Shaping a nanobody against an Actinomycetes glutaredoxin

The starting design is a nanobody (VHH) modelled against a glutaredoxin from Actinomycetes, which it grips mainly through CDR3. All structures and outcomes here are computed, with each mutation's effect inferred from how favorable the predicted interface looks.

Target: MKLRVFGSDWCRDCRRTKAQLDELGIAYEYLDVATDPALADEAETIAGRKNIPVVVYPDGSHQVEPSNAEVEAALKANGLL

Starting design: QVQLQESGGGLVQPGGSLRLSCTASESIFNSYSMGWYRQISGKERELVARIISFSGKIDYSDSVKGRFTITRDNTKNTVYLQMNSLKRGDTAVYYCNAFLLGDSSFDNIWGQGTQVTVSS

The two are predicted to dock like this:
């Protein structure tokens, strides 16, 4: 399973998390919920709420609206850092 | 509480026409991008047509361009999908959708779906 980020470029926190991953050189799939409401449905199903960004890690764990520190910790736990 | 009220489906012969209606509350109609998606049996739900609330831009899937027209009636808070020159491949459940994207949140509302069957 690849690292996946559900988000939107309108969303400031989504842009921040995307920038963090880019700076760290982490490969991820960006799933833009503004382009497809089915992606928004999937994000809600994973997160249990209607908020973005939602980050899904290879181990199947997820975060909703994480801080940079929380993302970094999850990356380390998944062997990506 | 019913947030989107759909109507207008049914059985029609190839080459025929139908008009789908979707009525929303004033707040949804004025703020959300509204449109139609369809699910052909055995396939995933796909875009048919939508009006983007922010820009007013209308998107059509390639499969319906020139045959389907999406319009708004602001006096009835209703979005219509006029479907002309219907083909057997248009047979599907059609869902009205209303979508709002905020800064860190979204709201995604689907209608109950209405069956459109194109058959001779």
């Amino acid at each position: 399973m690849k690292l996946r980020v559900f988000g939107s470029d309108w969303c400031r926190d989504c842009r921040r998390t995307k920038a963090q991953l880019d700076e760290l050189g982490i490969a991820y799939e960006y799933l833009d919920v503004a382009t497809d409401p089915a992606l928004a449905d999937e994000a809600e199903t994973i997160a249990g709420r209607k908020n973005i960004p939602v980050v899904v890690y290879p181990d199947g764990s997820h975060q909703v609206e994480p801080s940079n520190a929380e993302v970094e910790a999850a990356l380390k736990a998944n062997g990506l850092l | 509480q019913v947030q989107l009220q759909e109507s207008g489906g049914g059985l029609v012969q190839p080459g025929g026409s139908l008009r789908l209606s979707c009525t929303a509350s004033e707040s949804i109609f004025n703020s959300y991008s509204m449109g139609w998606y369809r699910q052909i049996s055995g396939k995933e739900r796909e875009l048919v047509a939508r009006i983007i609330s922010f820009s007013g831009k209308i998107d059509y899937s390639d499969s319906v361009k020139g045959r389907f027209t999406i319009t708004r009636d602001n006096t009835k808070n209703t979005v219509y999908l006029q479907m002309n020159s219907l083909k057997r491949g248009d047979t599907a459940v059609y869902y009205c959708n209303a979508f709002l994207l905020g800064d860190s949140s979204f709201d995604n509302i689907w209608g109950q779906g209405t069956q459109v069957t194109v058959s001779s």

Numbering is sequential along each chain, without an antibody scheme. The binder's Phe99 and Leu101 cover target Val33, Ala34 and Trp10, while its Ser104 and Phe106 form backbone hydrogen bonds with the target's Lys50–Ile52 loop. Framework Tyr37 and Trp110 rest on target Pro37. Each step mutates the binder's parent sequence, the best so far, and is compared with it.

Q: Asn97 rests on target Pro37, and Gly102 grazes Trp10. What does p.Asn97Leu + p.Gly102Leu do?

A: Predicted affinity decreases sharply, and no reliable pose emerges. Losing glycine's flexibility may distort CDR3, but either mutation could be responsible.

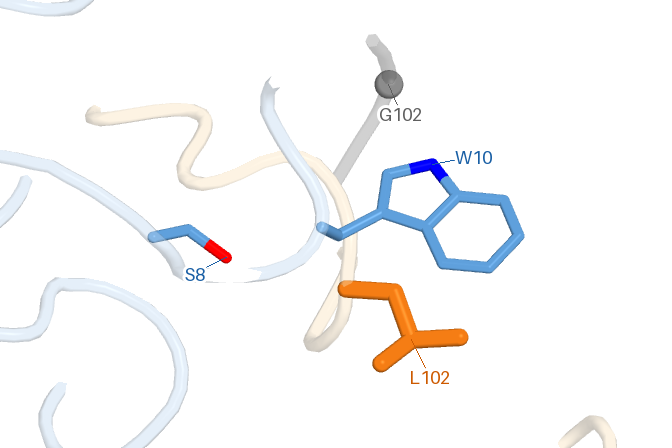
The p.Gly102Leu variant overlaid on the parent's pose near target Ser8 and Trp10, with old side chains gray, new ones orange and target residues blue. Only one of the repeated predictions is pictured each time, with dashes for its possible hydrogen bonds; the text goes by what most predictions agree on, which may be fewer bonds.

Q: Phe106 lies against target Ala40, Glu44, Lys50 and Ile52. What follows from p.Phe106Trp?

A: Predicted affinity increases greatly, making this the parent. Tryptophan also reaches target Asn51, and binder Tyr32 and Phe54 settle against Trp10, although some contacts with Pro37 and Ala40 disappear. The larger ring may help by reseating the binder.

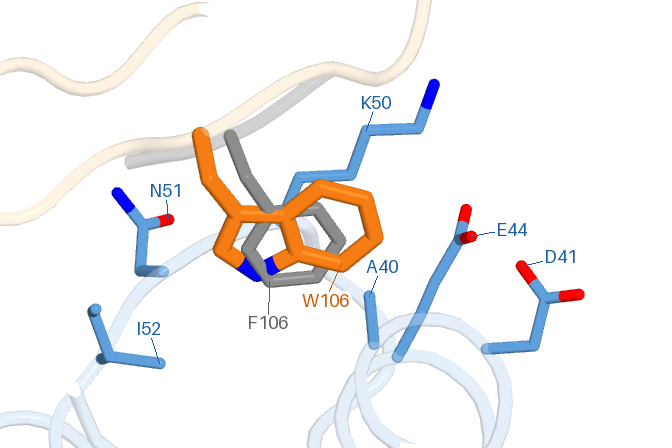
p.Phe106Trp among target Ala40, Glu44, Lys50, Asn51 and Ile52.

Q: Ser104 hydrogen-bonds to target Asn51, Ile52 and Glu65, while Ser105 brushes Lys50 and Asn51. How does p.Ser104Asp + p.Ser105Tyr fare?

A: Predicted affinity decreases. Tyr105 leans on target Lys50, but Asp104 replaces the hydrogen bond to Glu65 with a nearby like charge, a plausible cost.

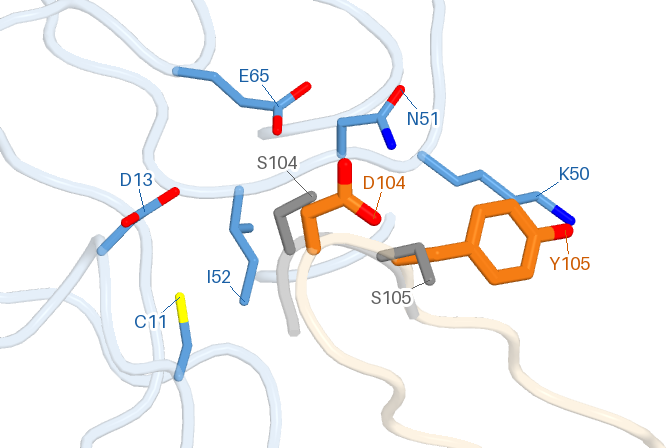
p.Ser104Asp + p.Ser105Tyr near target Lys50, Asn51, Ile52 and Glu65.

Q: Asp103 now only skims target Cys11, Arg12 and Asp13, and Ser105 skims Lys50 and Asn51. What about p.Asp103Gly + p.Ser105Arg?

A: The pair increases predicted affinity and is carried forward. Neither new residue makes much contact, though binder Ser104 now bonds to Asn51 through its side chain instead of its backbone. Glycine may relax the loop, but the contacts offer no clear explanation.

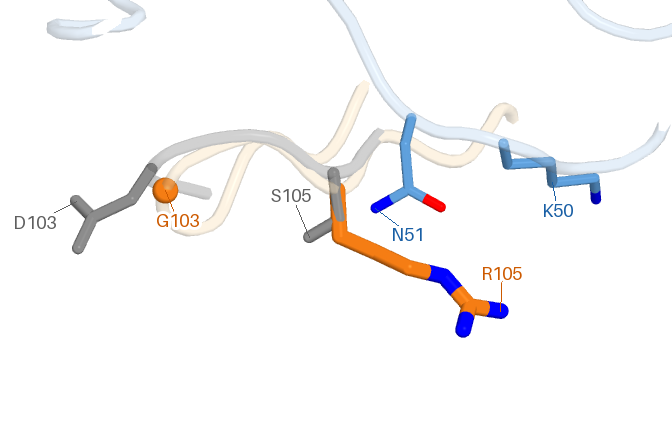
p.Asp103Gly + p.Ser105Arg beside target Lys50 and Asn51.

Q: Phe54, in CDR2, sits against target Trp10. What is the effect of p.Phe54Arg?

A: Predicted affinity is essentially unchanged, so Phe54 stays. Arginine also lies against Trp10, where its flat, charged tip could stand in for a ring.

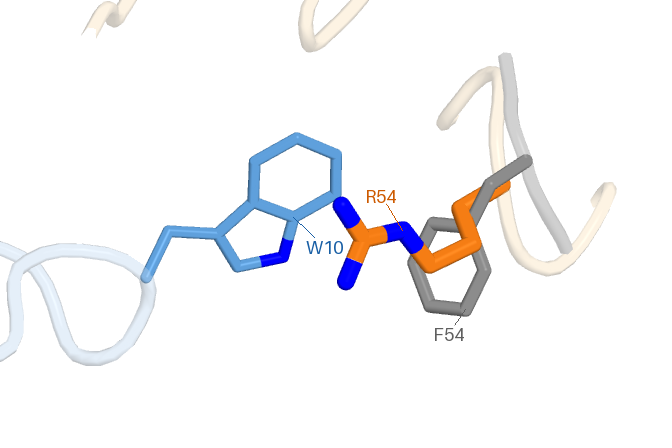
p.Phe54Arg beside target Trp10.

Q: Tyr32, in CDR1, contacts target Trp10 and Ala34, and Trp106 spans Ala40, Glu44 and the Lys50–Ile52 loop. What comes of p.Tyr32Phe + p.Trp106Tyr?

A: An increase in predicted affinity makes this the parent. Phe32 keeps the same partners, while Tyr106 hydrogen-bonds to the target backbone at Ala40 and Glu44. Binder Arg50 and Asp107 also gain packing against Thr35 and Lys50, respectively. This step cannot divide the credit between the mutations.

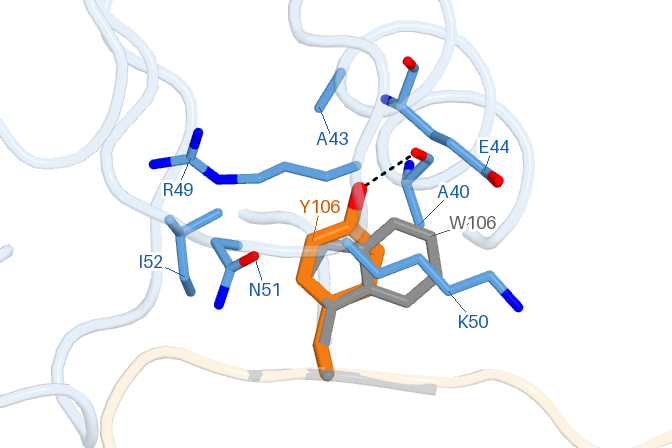
p.Trp106Tyr among target Ala40, Glu44, Lys50, Asn51 and Ile52.

Q: Leu101 nestles against target Trp10. How does p.Leu101Tyr compare?

A: Predicted affinity decreases markedly, even though tyrosine also reaches target Cys11 and Ile52. The ring may crowd a space that suits leucine, so extra contacts need not mean a better fit.

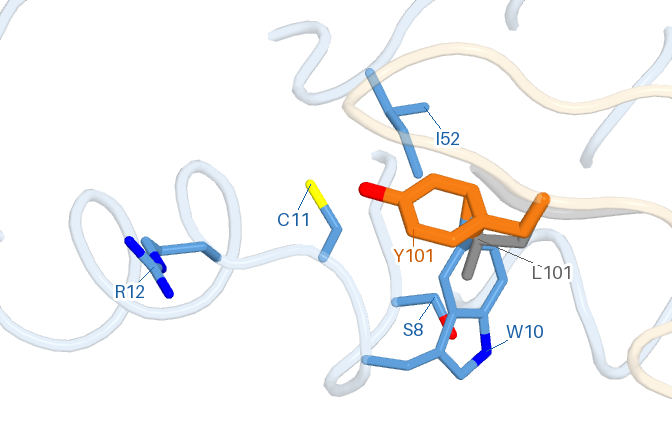
p.Leu101Tyr near target Trp10, Cys11 and Ile52.

Q: Tyr106 bridges the target's Ala40–Glu44 stretch of helix and its Lys50–Ile52 loop. What happens with p.Tyr106Met?

A: There is a large decrease in predicted affinity. Methionine reaches target Val33 and Ala43, but loses Asn51 and the hydrogen bonds to the helix. A flexible chain probably fills this site less well than a flat ring.

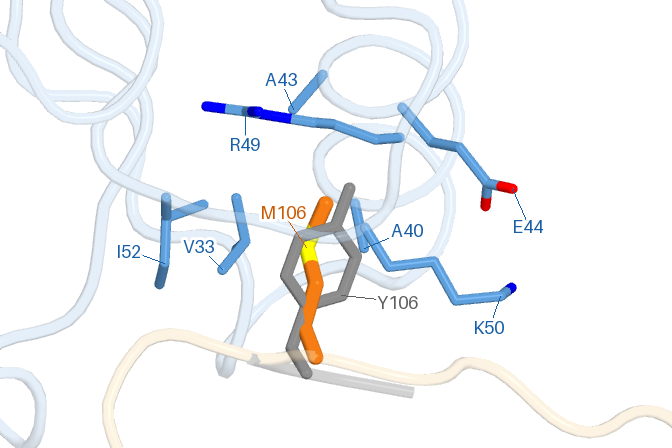
p.Tyr106Met among target Val33, Ala40, Ala43, Glu44, Lys50 and Ile52.

Q: Phe32 touches target Trp10 and Ala34. What does the reversion p.Phe32Tyr do?

A: Predicted affinity decreases steeply. Tyr32 holds no lasting target contact, while binder Asn97 and Asn108 regain contacts around Pro37, suggesting a shifted pose. Tyrosine did reach this patch alongside Trp106, so the hydroxyl's cost seems to depend on the rest of the binder.

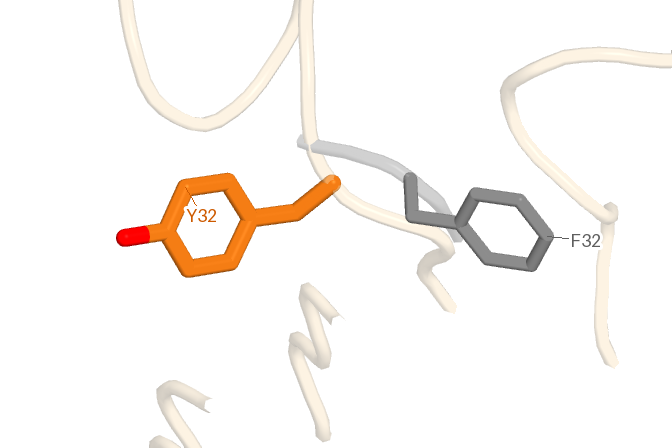
p.Phe32Tyr with the old binder overlaid on the new pose and no target residue near enough to draw.

Q: Ser104 bonds to the backbone of target Ile52 and to Glu65. What results from p.Ser104Tyr?

A: Predicted affinity decreases substantially. Tyrosine keeps the backbone bond and touches Glu65 but no longer hydrogen-bonds to it. Aspartate lost that bond too, suggesting that serine's short hydroxyl is well placed.

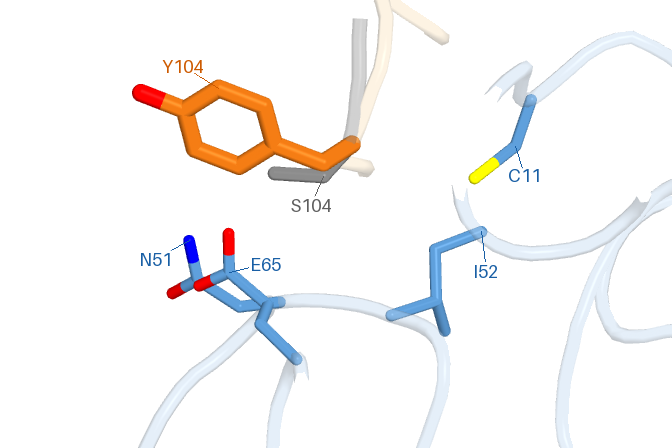
p.Ser104Tyr near target Asn51, Ile52 and Glu65.

Q: Phe99 covers target Val33 and Ala34. Where does p.Phe99Tyr lead?

A: It brings a large decrease in predicted affinity. The partners are the same, so contacts alone do not explain it. Burying a hydroxyl against this nonpolar patch may be costly.

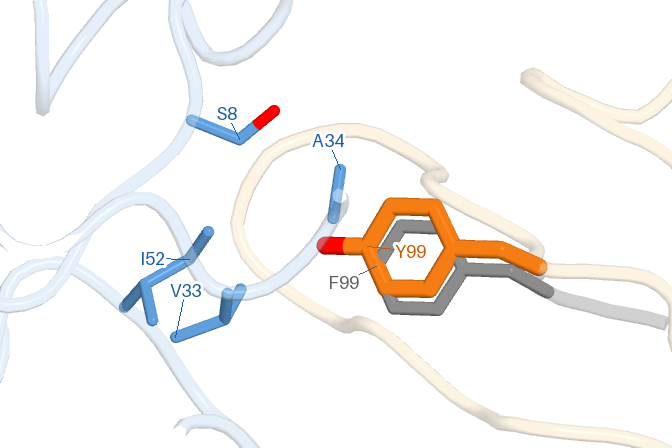
p.Phe99Tyr beside target Val33 and Ala34.

Q: Binder Arg50 lies along target Thr35 and hydrogen-bonds to its backbone, while Phe54 meets Trp10. What about p.Arg50Asn + p.Phe54Leu?

A: Predicted affinity decreases. Neither replacement stays in touch with the target, probably because both have less reach, and their separate costs are unknown.

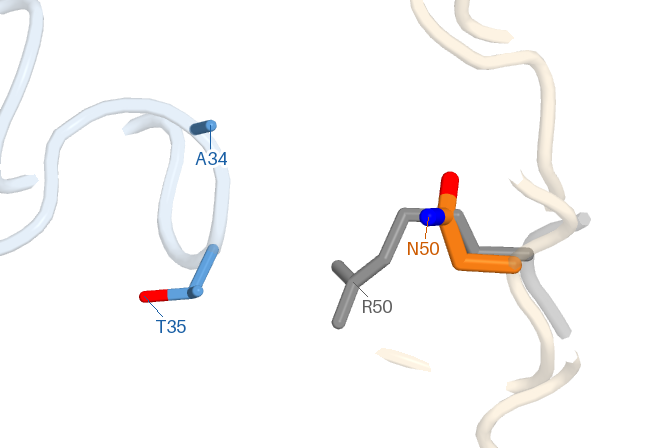
p.Arg50Asn near target Ala34 and Thr35.

Q: Phe32 meets target Trp10 and Ala34, and Tyr106 sits between Ala40 and the Lys50–Ile52 loop. How does p.Phe32Tyr + p.Tyr106Asp fare?

A: Predicted affinity decreases drastically, with no dependable pose. Tyr32 is already costly alone, and Asp106 would remove a ring while putting negative charge near target Glu44.

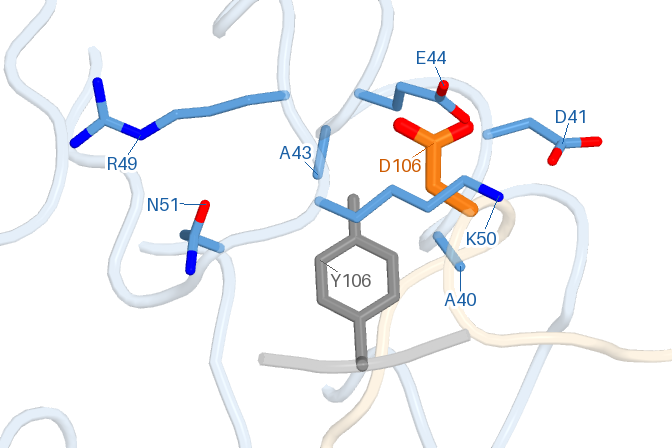
The p.Tyr106Asp variant overlaid on the parent's pose near target Ala40, Asp41, Glu44 and Lys50.

Q: Phe32 rests on target Trp10 and Ala34, and Gly103 just reaches Cys11. What follows from p.Phe32Trp + p.Gly103Arg?

A: The pair decreases predicted affinity heavily. Trp32 keeps both partners, while Arg103 approaches the like-charged target Arg12. Repulsion, lost flexibility or the bulkier ring could each contribute.

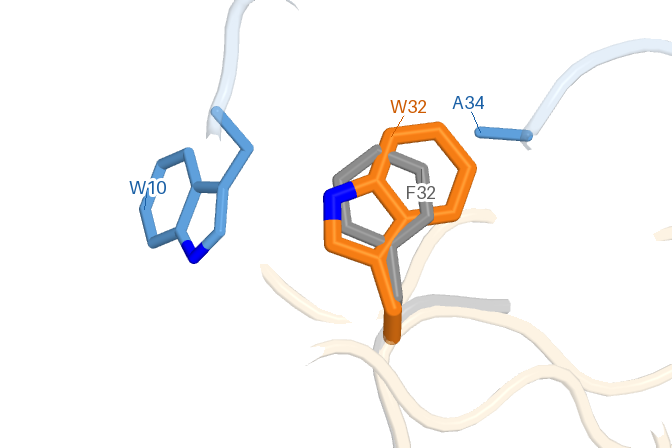
p.Phe32Trp beside target Trp10 and Ala34.

Q: Tyr106 presses on target Ala40 and the Lys50–Ile52 loop, and bonds to the helix backbone. What does p.Tyr106Asn do?

A: Predicted affinity decreases sharply, and the binder finds no convincing pose. Asparagine is uncharged and can hydrogen-bond, so the missing ring is the likely problem.

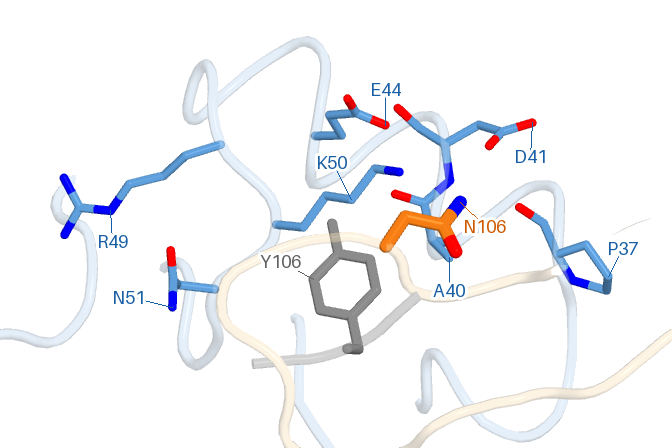
The p.Tyr106Asn variant overlaid on the parent's pose near target Ala40, Glu44, Lys50 and Asn51.

Q: Tyr106 hydrogen-bonds to the target backbone at Ala40 and Glu44. What is the effect of p.Tyr106Phe?

A: Predicted affinity holds about level, and Tyr106 stays. Phenylalanine loses those bonds but fills the same site, and binder Ser104 regains a bond to Asn51. The ring apparently matters more than the hydroxyl. Phenylalanine trailed tryptophan in the starting design, so the preferred ring probably depends on the other residues.

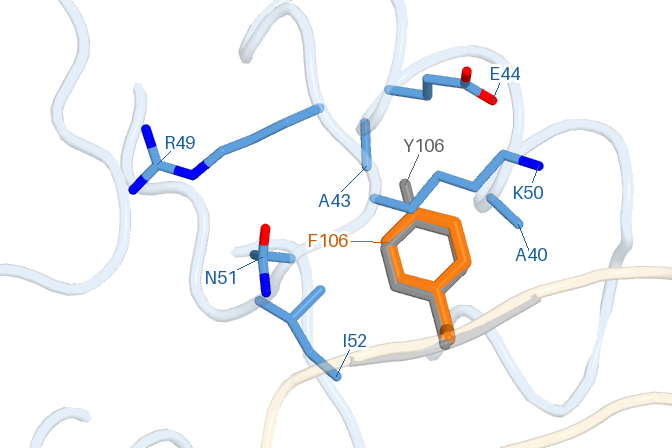
p.Tyr106Phe among target Ala40, Glu44, Lys50, Asn51 and Ile52.

The best design carries p.Tyr32Phe + p.Asp103Gly + p.Ser105Arg + p.Phe106Tyr, and its predicted affinity is far above that of the start.

Final design: QVQLQESGGGLVQPGGSLRLSCTASESIFNSFSMGWYRQISGKERELVARIISFSGKIDYSDSVKGRFTITRDNTKNTVYLQMNSLKRGDTAVYYCNAFLLGGSRYDNIWGQGTQVTVSS

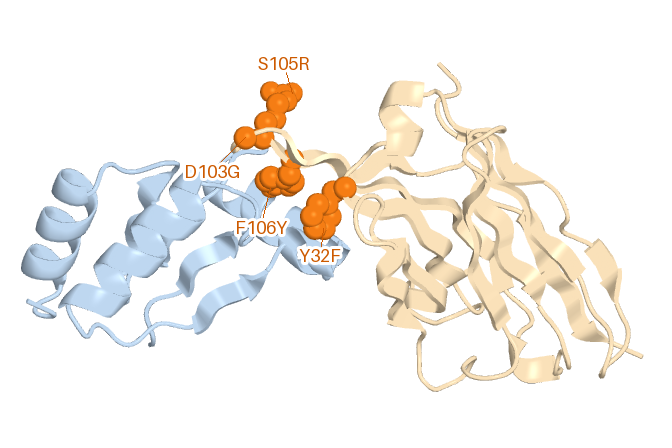
The final complex, with the target pale blue, the binder pale orange and side chains that differ from the start as orange spheres.

The predictions favor an aromatic ring at binder position 106, tyrosine or phenylalanine in the final setting, between the target's Ala40–Glu44 helix and Lys50–Ile52 loop. Beside it, they favor a small Ser104 bonding to Ile52 and Glu65. The target's Trp10, Val33 and Ala34 surface suits nonpolar Phe32, Phe99 and Leu101, with phenylalanine or arginine at 54. Binder Arg50 on Thr35, Asp107's salt bridge to Lys50, and Tyr37 and Trp110 on Pro37 complete the modelled interface, though none is tested alone. Gly103 and Arg105 are favored as a pair.

In this setting, the predictions disfavor nonaromatic residues at 106, tyrosine at 32, 99, 101 or 104 and, less certainly, like charges facing target Glu65 or Arg12.